The target was a VOC domain-containing protein from Actinomycetes.

Target sequence: MTVTLNHTIVPAADHREAARFFASVMGLEELPPAGRNGHFAPVRVNDTLTLDFMTVTDPEGHHLAFDVDPATFDAILSRIRTAGIPYGNDPTRPDNSRTDHPLCPRGLFFQDETGNLYEVMSPA

Starting binder sequence: SAERNRDLENDGIAEFQVGEDRVAVRRFGSVIKLFVISEYGLLAMKKLTPEQARQAIVALAEAERRSQ

In silico complex, binder last:
Amino acid sequence: MTVTLNHTIVPAADHREAARFFASVMGLEELPPAGRNGHFAPVRVNDTLTLDFMTVTDPEGHHLAFDVDPATFDAILSRIRTAGIPYGNDPTRPDNSRTDHPLCPRGLFFQDETGNLYEVMSPA
Amino acid sequence: SAERNRDLENDGIAEFQVGEDRVAVRRFGSVIKLFVISEYGLLAMKKLTPEQARQAIVALAEAERRSQ
Repeated sequence: MTVTLNHTIVPAADHREAARFFASVMGLEELPPAGRNGHFAPVRVNDTLTLDFMTVTDPEGHHLAFDVDPATFDAILSRIRTAGIPYGNDPTRPDNSRTDHPLCPRGLFFQDETGNLYEVMSPA
Repeated sequence: SAERNRDLENDGIAEFQVGEDRVAVRRFGSVIKLFVISEYGLLAMKKLTPEQARQAIVALAEAERRSQ
């Protein structure tokens, strides 16, 4: 018997904008609107996982952490730097422009406008 | 002192240890975020309004006073 996480909801002030921001930084695919009345803006994370961005009133940001390989980390970091997106090496300092992470060789945190805190971790 | 003042003009962060955990508070624009960070990573993150932050200050002060 196999159990996989198929999807989870990510709260947003504007789900389309939040999904586009996340997908563009991470290099992931936005999917067409989903759910009744198109209230999900889905982003495909991998073969089995989708994040459903959903607009809610007064959203409370979630924390999500992703393992990536070193080449994917480099690409994400390059896009973050090119776009001028604040990033950092600690949940309390997502804007200090450091990648020396306490739990892995390289990692970074960045936030969207909703206050979701995304973490990217690399083994090298 | 201008260089020192620029360093102090970042959104404030206050941090202290509770056992092995870091407890931190930092302003991000118009909201205040409270963090609890363990050796295993972030355990809790919560945004507070200024009013909720004031409520937390009052609650902690009262608890501390009663522990005398």

All structures and binding outcomes described here were computed, not measured.

The first variant was N5L+K33I. Binder N5, in the first helix, had no lasting target contact, while K33, on the third strand, hydrogen-bonded to target Q111 and the backbone of G115. Predicted binding was stronger, and both mutations were kept. Neither new residue engaged the target steadily. Elsewhere, binder E15 gained a salt bridge to target R93, A24 settled against T92 and M45 reached H62, while I13 loosened from T92 and R93. These shifts may have helped, but could not be assigned to either mutation.

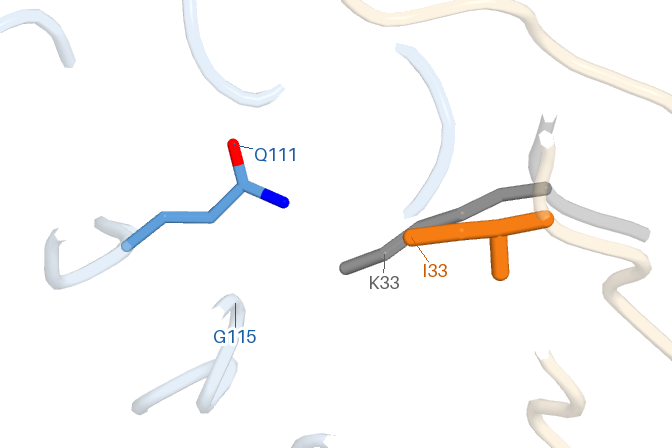
K33I near target Q111 and G115, with the old side chain gray, the new one orange and target residues blue. Throughout, dashed lines are the polar contacts of just the one model drawn; only those that persist from model to model count as bonds in the text.

In A24F+K47E, the second-strand A24 had rested against target T92. On the fourth strand, K47 had formed a salt bridge with target D58, hydrogen-bonded to the P59 backbone, and both packed against E60 and bonded to it through its own backbone. Computed binding fell sharply, and no reliable complex emerged. Glutamate was plausibly repelled by D58 and E60, although the bulky phenylalanine could also have crowded T92.

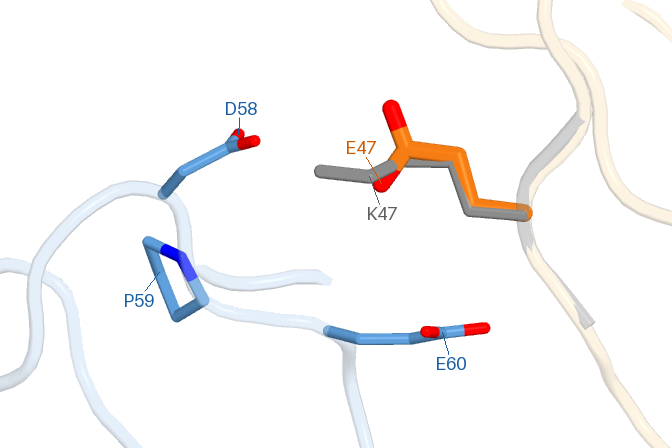
K47E, overlaid on the earlier design's pose, with target D58, P59 and E60.

D21L+L60V changed binder residues in the second strand and second helix, neither in steady contact with the target. Computed binding went up, making this the best design so far. The new residues also stayed off the target. Binder R22 was no longer near the like-charged target R93, but the contacts otherwise offered no explanation.

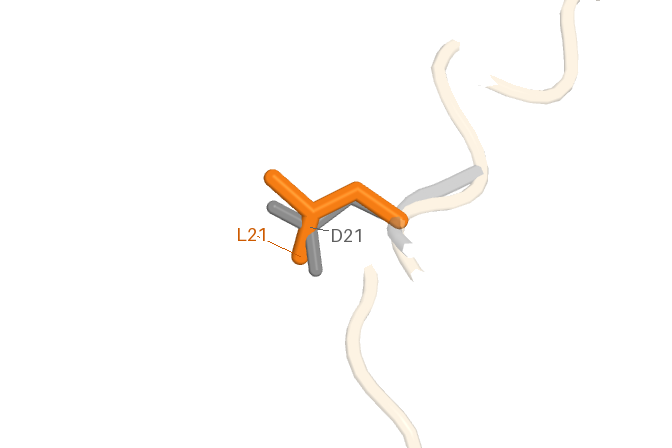
D21L, with no target residue close enough to be drawn.

E15G+E39R replaced the first-strand glutamate paired with target R93 and a loop glutamate that grazed target L103. Predicted binding was much weaker, and the binder could not be placed reliably. Glycine may have loosened the strand as well as removing the charge, though the arginine could equally have contributed.

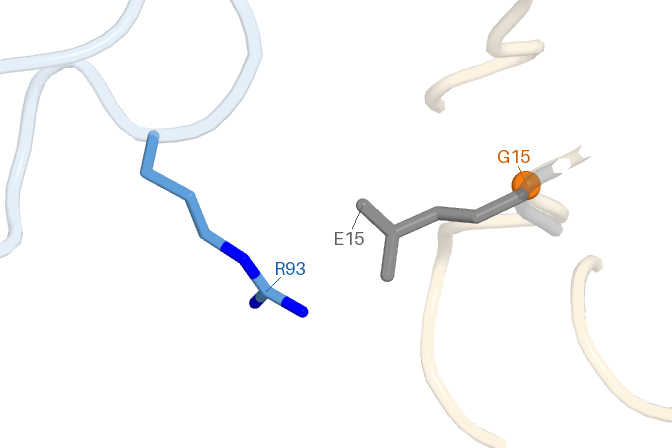
E15G beside target R93.

M45F altered a fourth-strand methionine lying against target H62, H63 and L117. Computed binding went down. Phenylalanine touched the same residues, which suggested that a flexible chain fitted this surface better than a rigid ring.

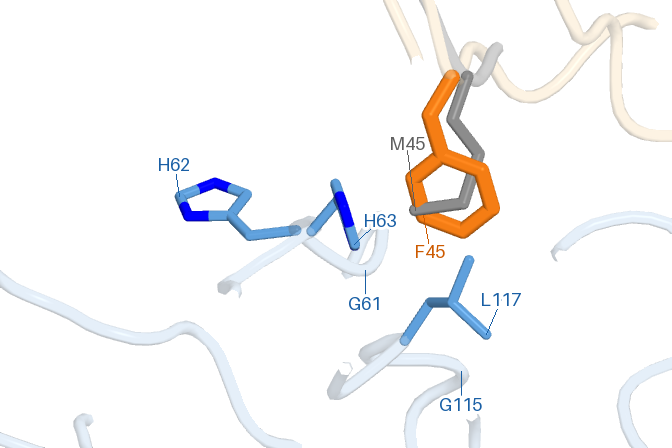
M45F among target G61, H62, H63, G115 and L117.

In Y40H+K46R, the binder's loop residue Y40 had only brushed target L103, and K46 had formed a salt bridge with target E60. Predicted binding was essentially unchanged, so the variant was not adopted. Histidine remained peripheral and arginine preserved the bridge, suggesting that either positive side chain could serve at position 46.

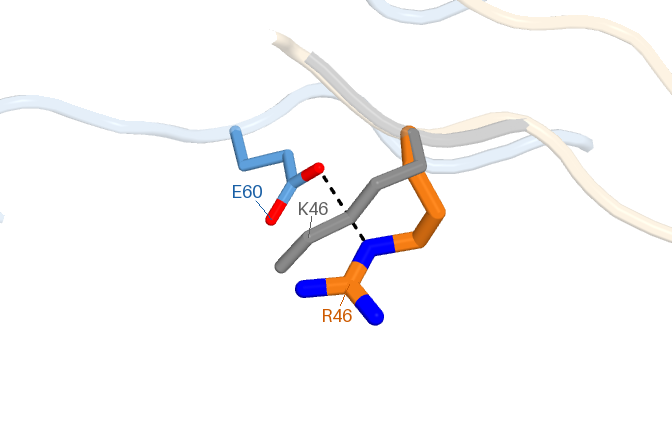
K46R beside target E60.

F28L+E39P replaced a second-strand ring that lay against target P94, along with the glutamate at the edge of target L103. Computed binding dropped steeply. Leucine lost P94 and only skimmed target Q111, while proline stayed marginal to L103. Aromatic rings pack well against proline, so losing that pairing was a likely cost, but P39 may also have strained the binder's loop.

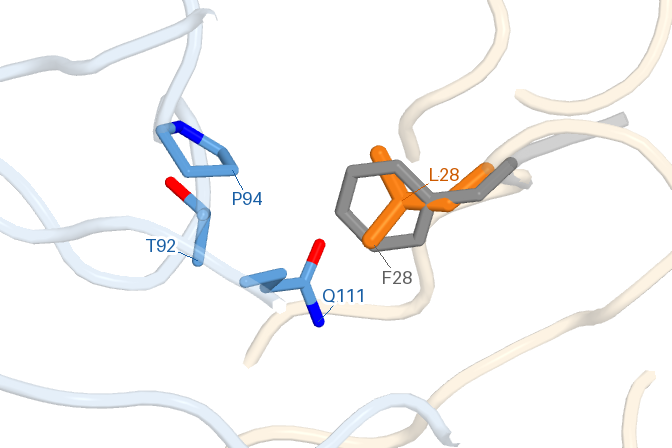
F28L with target T92, P94 and Q111.

F35N changed only the third-strand phenylalanine that covered target P91 and T92. Predicted binding became far weaker, with no dependable binding arrangement. The small, polar asparagine probably could not replace the broad nonpolar face that the ring presented to this target loop.

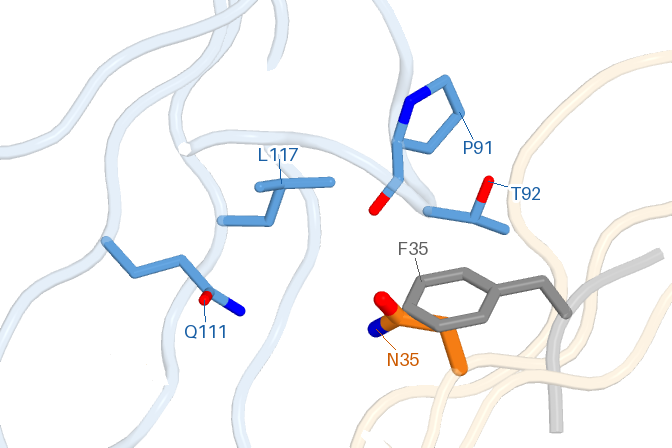
F35N with target P91, T92, Q111 and L117.

I33K restored the original lysine in place of an isoleucine that had no persistent target contact. Predicted binding grew stronger, and this became the best design so far. The hydrogen bonds to target Q111 and the G115 backbone returned, probably because lysine's long chain carried a donor to them. The gain came even though binder M45 lost target H63 and R22 again approached R93. In hindsight, the first variant had probably benefited from N5L despite K33I.

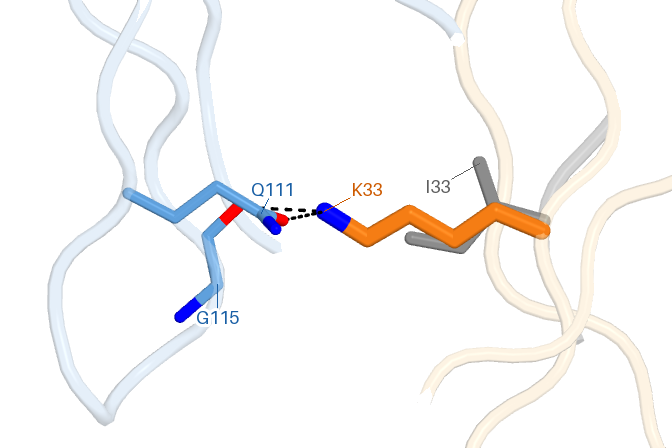
I33K near target Q111 and G115.

E15W+F28Q replaced the binder's partners for target R93 and P94, respectively. Computed binding went down substantially. Tryptophan found no stable contact, and glutamine, like leucine before it, left P94 and merely grazed target Q111. Binder A24 also lost its packing on T92, and K33 its bond to Q111. The result again pointed to the ring at position 28, without isolating it.

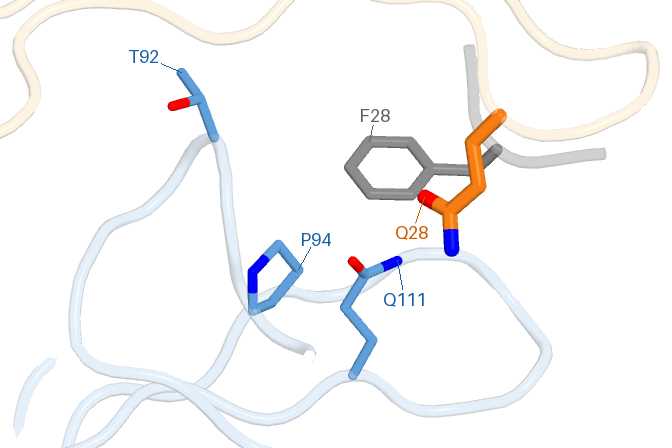
F28Q with target T92, P94 and Q111.

E15Y+K33I exchanged the glutamate bridging to target R93 and the lysine bonded to target Q111 and G115. Predicted binding was much weaker. Tyrosine hydrogen-bonded to target T92 and R93 and lay against R93, whereas isoleucine hardly reached Q111. Losing the lysine probably explained part of the decline, and the tyrosine's new contacts did not rescue the variant.

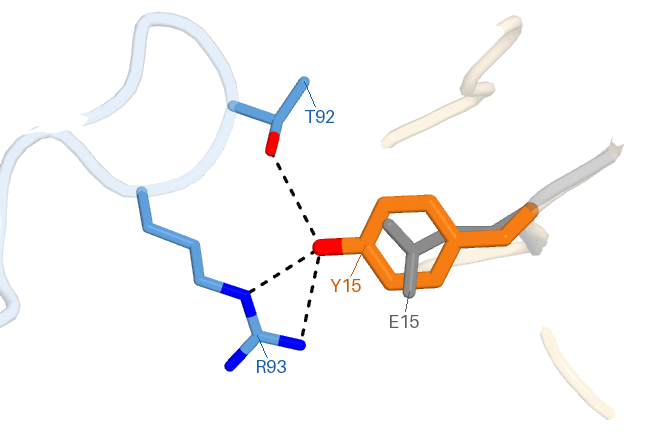
E15Y beside target T92 and R93.

In L42A+K47E, the fourth-strand L42 had nestled against target H63 and P91, and K47 had held target D58, P59 and E60. Computed binding fell a long way, leaving no credible model of the complex. Both variants carrying K47E had now behaved this way, consistent with charge repulsion, although alanine may also have left a gap at position 42.

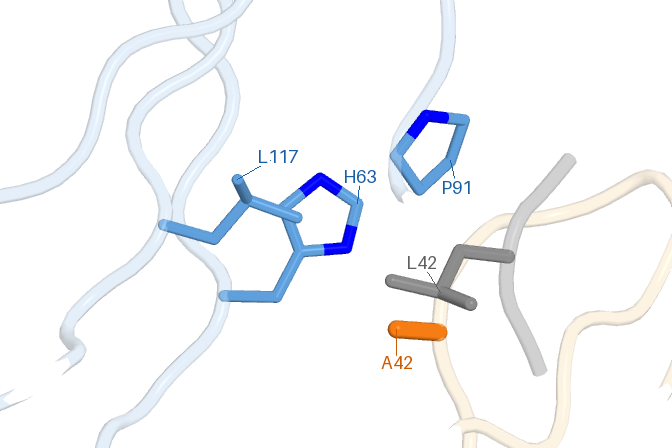
L42A with target H63, P91 and L117.

I13V+L42F changed a first-strand isoleucine in faint contact with target T92 and R93, and the leucine against target H63 and P91. Predicted binding weakened markedly. Valine made no lasting contact, while phenylalanine retained both of leucine's partners. The ring may have been too bulky, but the contacts did not establish this or exclude an effect of I13V.

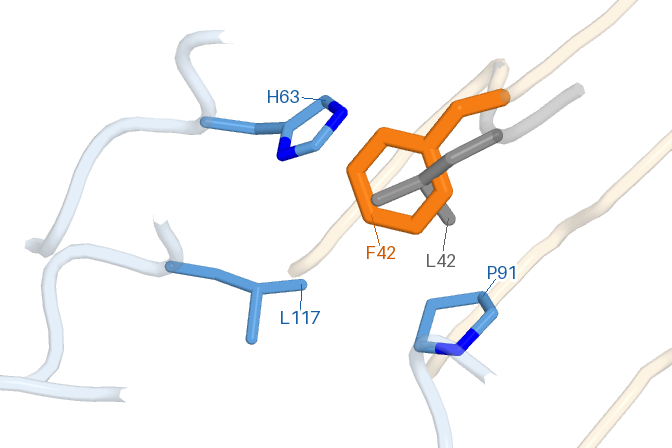
L42F with target H63, P91 and L117.

L42T tested the leucine's packing against target H63 and P91 on its own. Computed binding went down. Threonine kept H63 but lost P91, so it was probably too short and polar to fill the site.

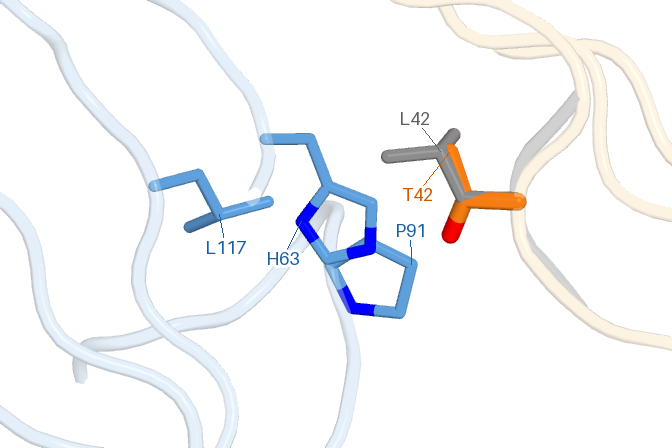
L42T with target H63, P91 and L117.

K46P+K47R replaced the binder lysines that formed salt bridges with target E60 and D58, respectively. Predicted binding was weaker. Arginine maintained the bonds to D58, P59 and E60 and added packing against E60, whereas proline scarcely touched E60. Proline was therefore the likelier cause, since it removed a charge and fits poorly within a strand.

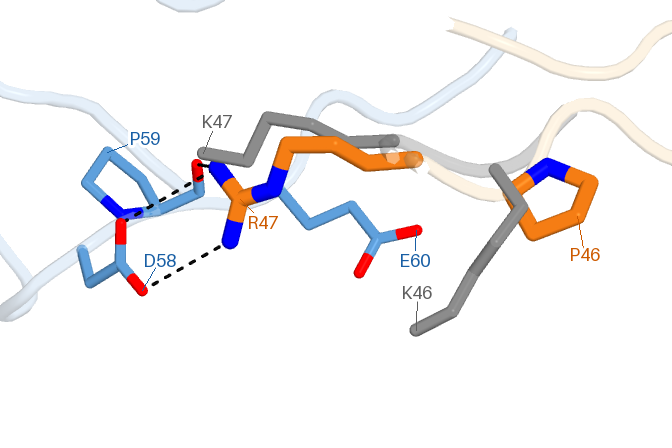
K46P+K47R with target D58, P59 and E60.

F35H+L42V changed the ring over target P91 and T92 and the leucine against target H63 and P91. Computed binding dropped heavily. Both new residues kept those partners, and histidine added a hydrogen bond to the P91 backbone. Smaller side chains may have buried less nonpolar surface, though the separate effects were unresolved.

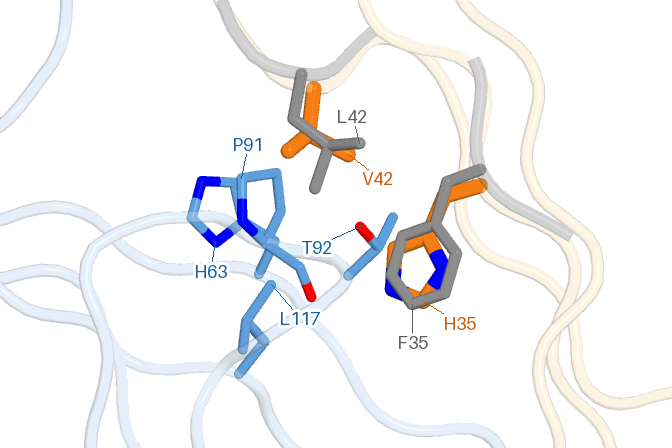
F35H+L42V with target H63, P91, T92 and L117.

E15N+E39Q neutralized the binder glutamates that paired with target R93 and brushed target L103. Predicted binding stayed about level, and the variant was not carried forward. Asparagine had no steady contact, and glutamine remained at the margin of L103. The R93 salt bridge thus appeared dispensable, so its loss alone was unlikely to explain the earlier declines involving position 15.

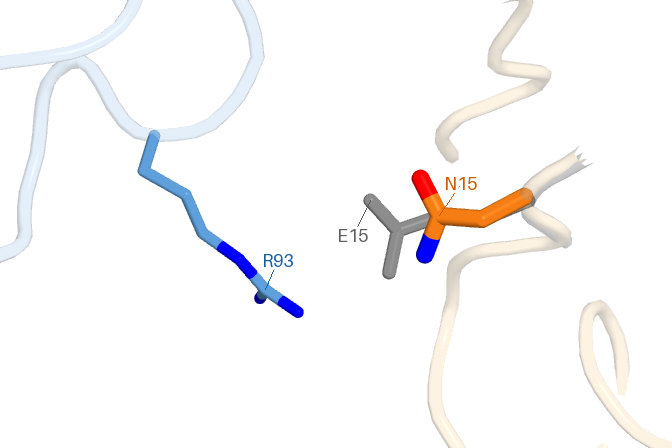
E15N beside target R93.

The best design overall was the one produced by I33K. It differed from the start by N5L+D21L+L60V, and its predicted binding was far stronger, with a confidently modelled interface. None of these mutations touched the target steadily, so their benefit was presumably indirect.

Final binder sequence: SAERLRDLENDGIAEFQVGELRVAVRRFGSVIKLFVISEYGLLAMKKLTPEQARQAIVAVAEAERRSQ

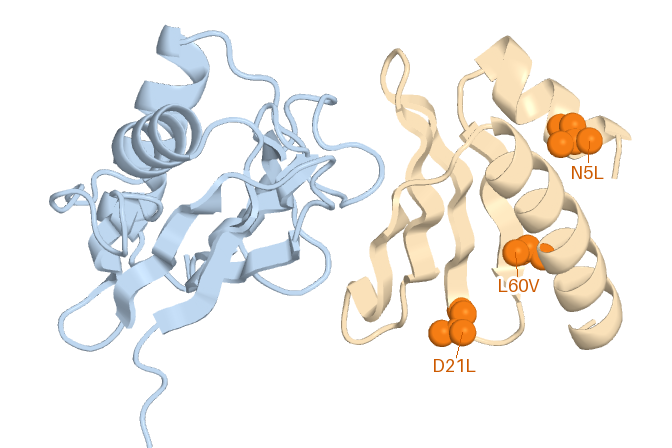
The final complex, with the target pale blue, the binder pale orange and side chains that differ from the start as orange spheres.

The predictions favored a binder with a well-fitted nonpolar center and polar contacts around it. The preferred residues were phenylalanine at 35 over target P91 and T92, leucine at 42 against H63 and P91, and a flexible methionine at 45 on L117. Phenylalanine at 28, against target P94, also appeared important, although it was never changed alone. Binder A24 and I37 completed the packing on target T92 and P91.

Around this center, the predictions favored lysine at 33 for target Q111 and G115, and positive side chains at 46 and 47 for the acidic loop bearing D58 and E60. Binder R22 and R26 paired with target D90 and D95, but were not tested. Modest polar substitutions at 15, 39 and 40 were tolerated. The clearest changes to avoid were small polar residues at 35 or 42, a rigid ring at 45 and isoleucine at 33. Paired mutations also argued against negative charge at 47, proline at 46, and glycine or large aromatics at 15.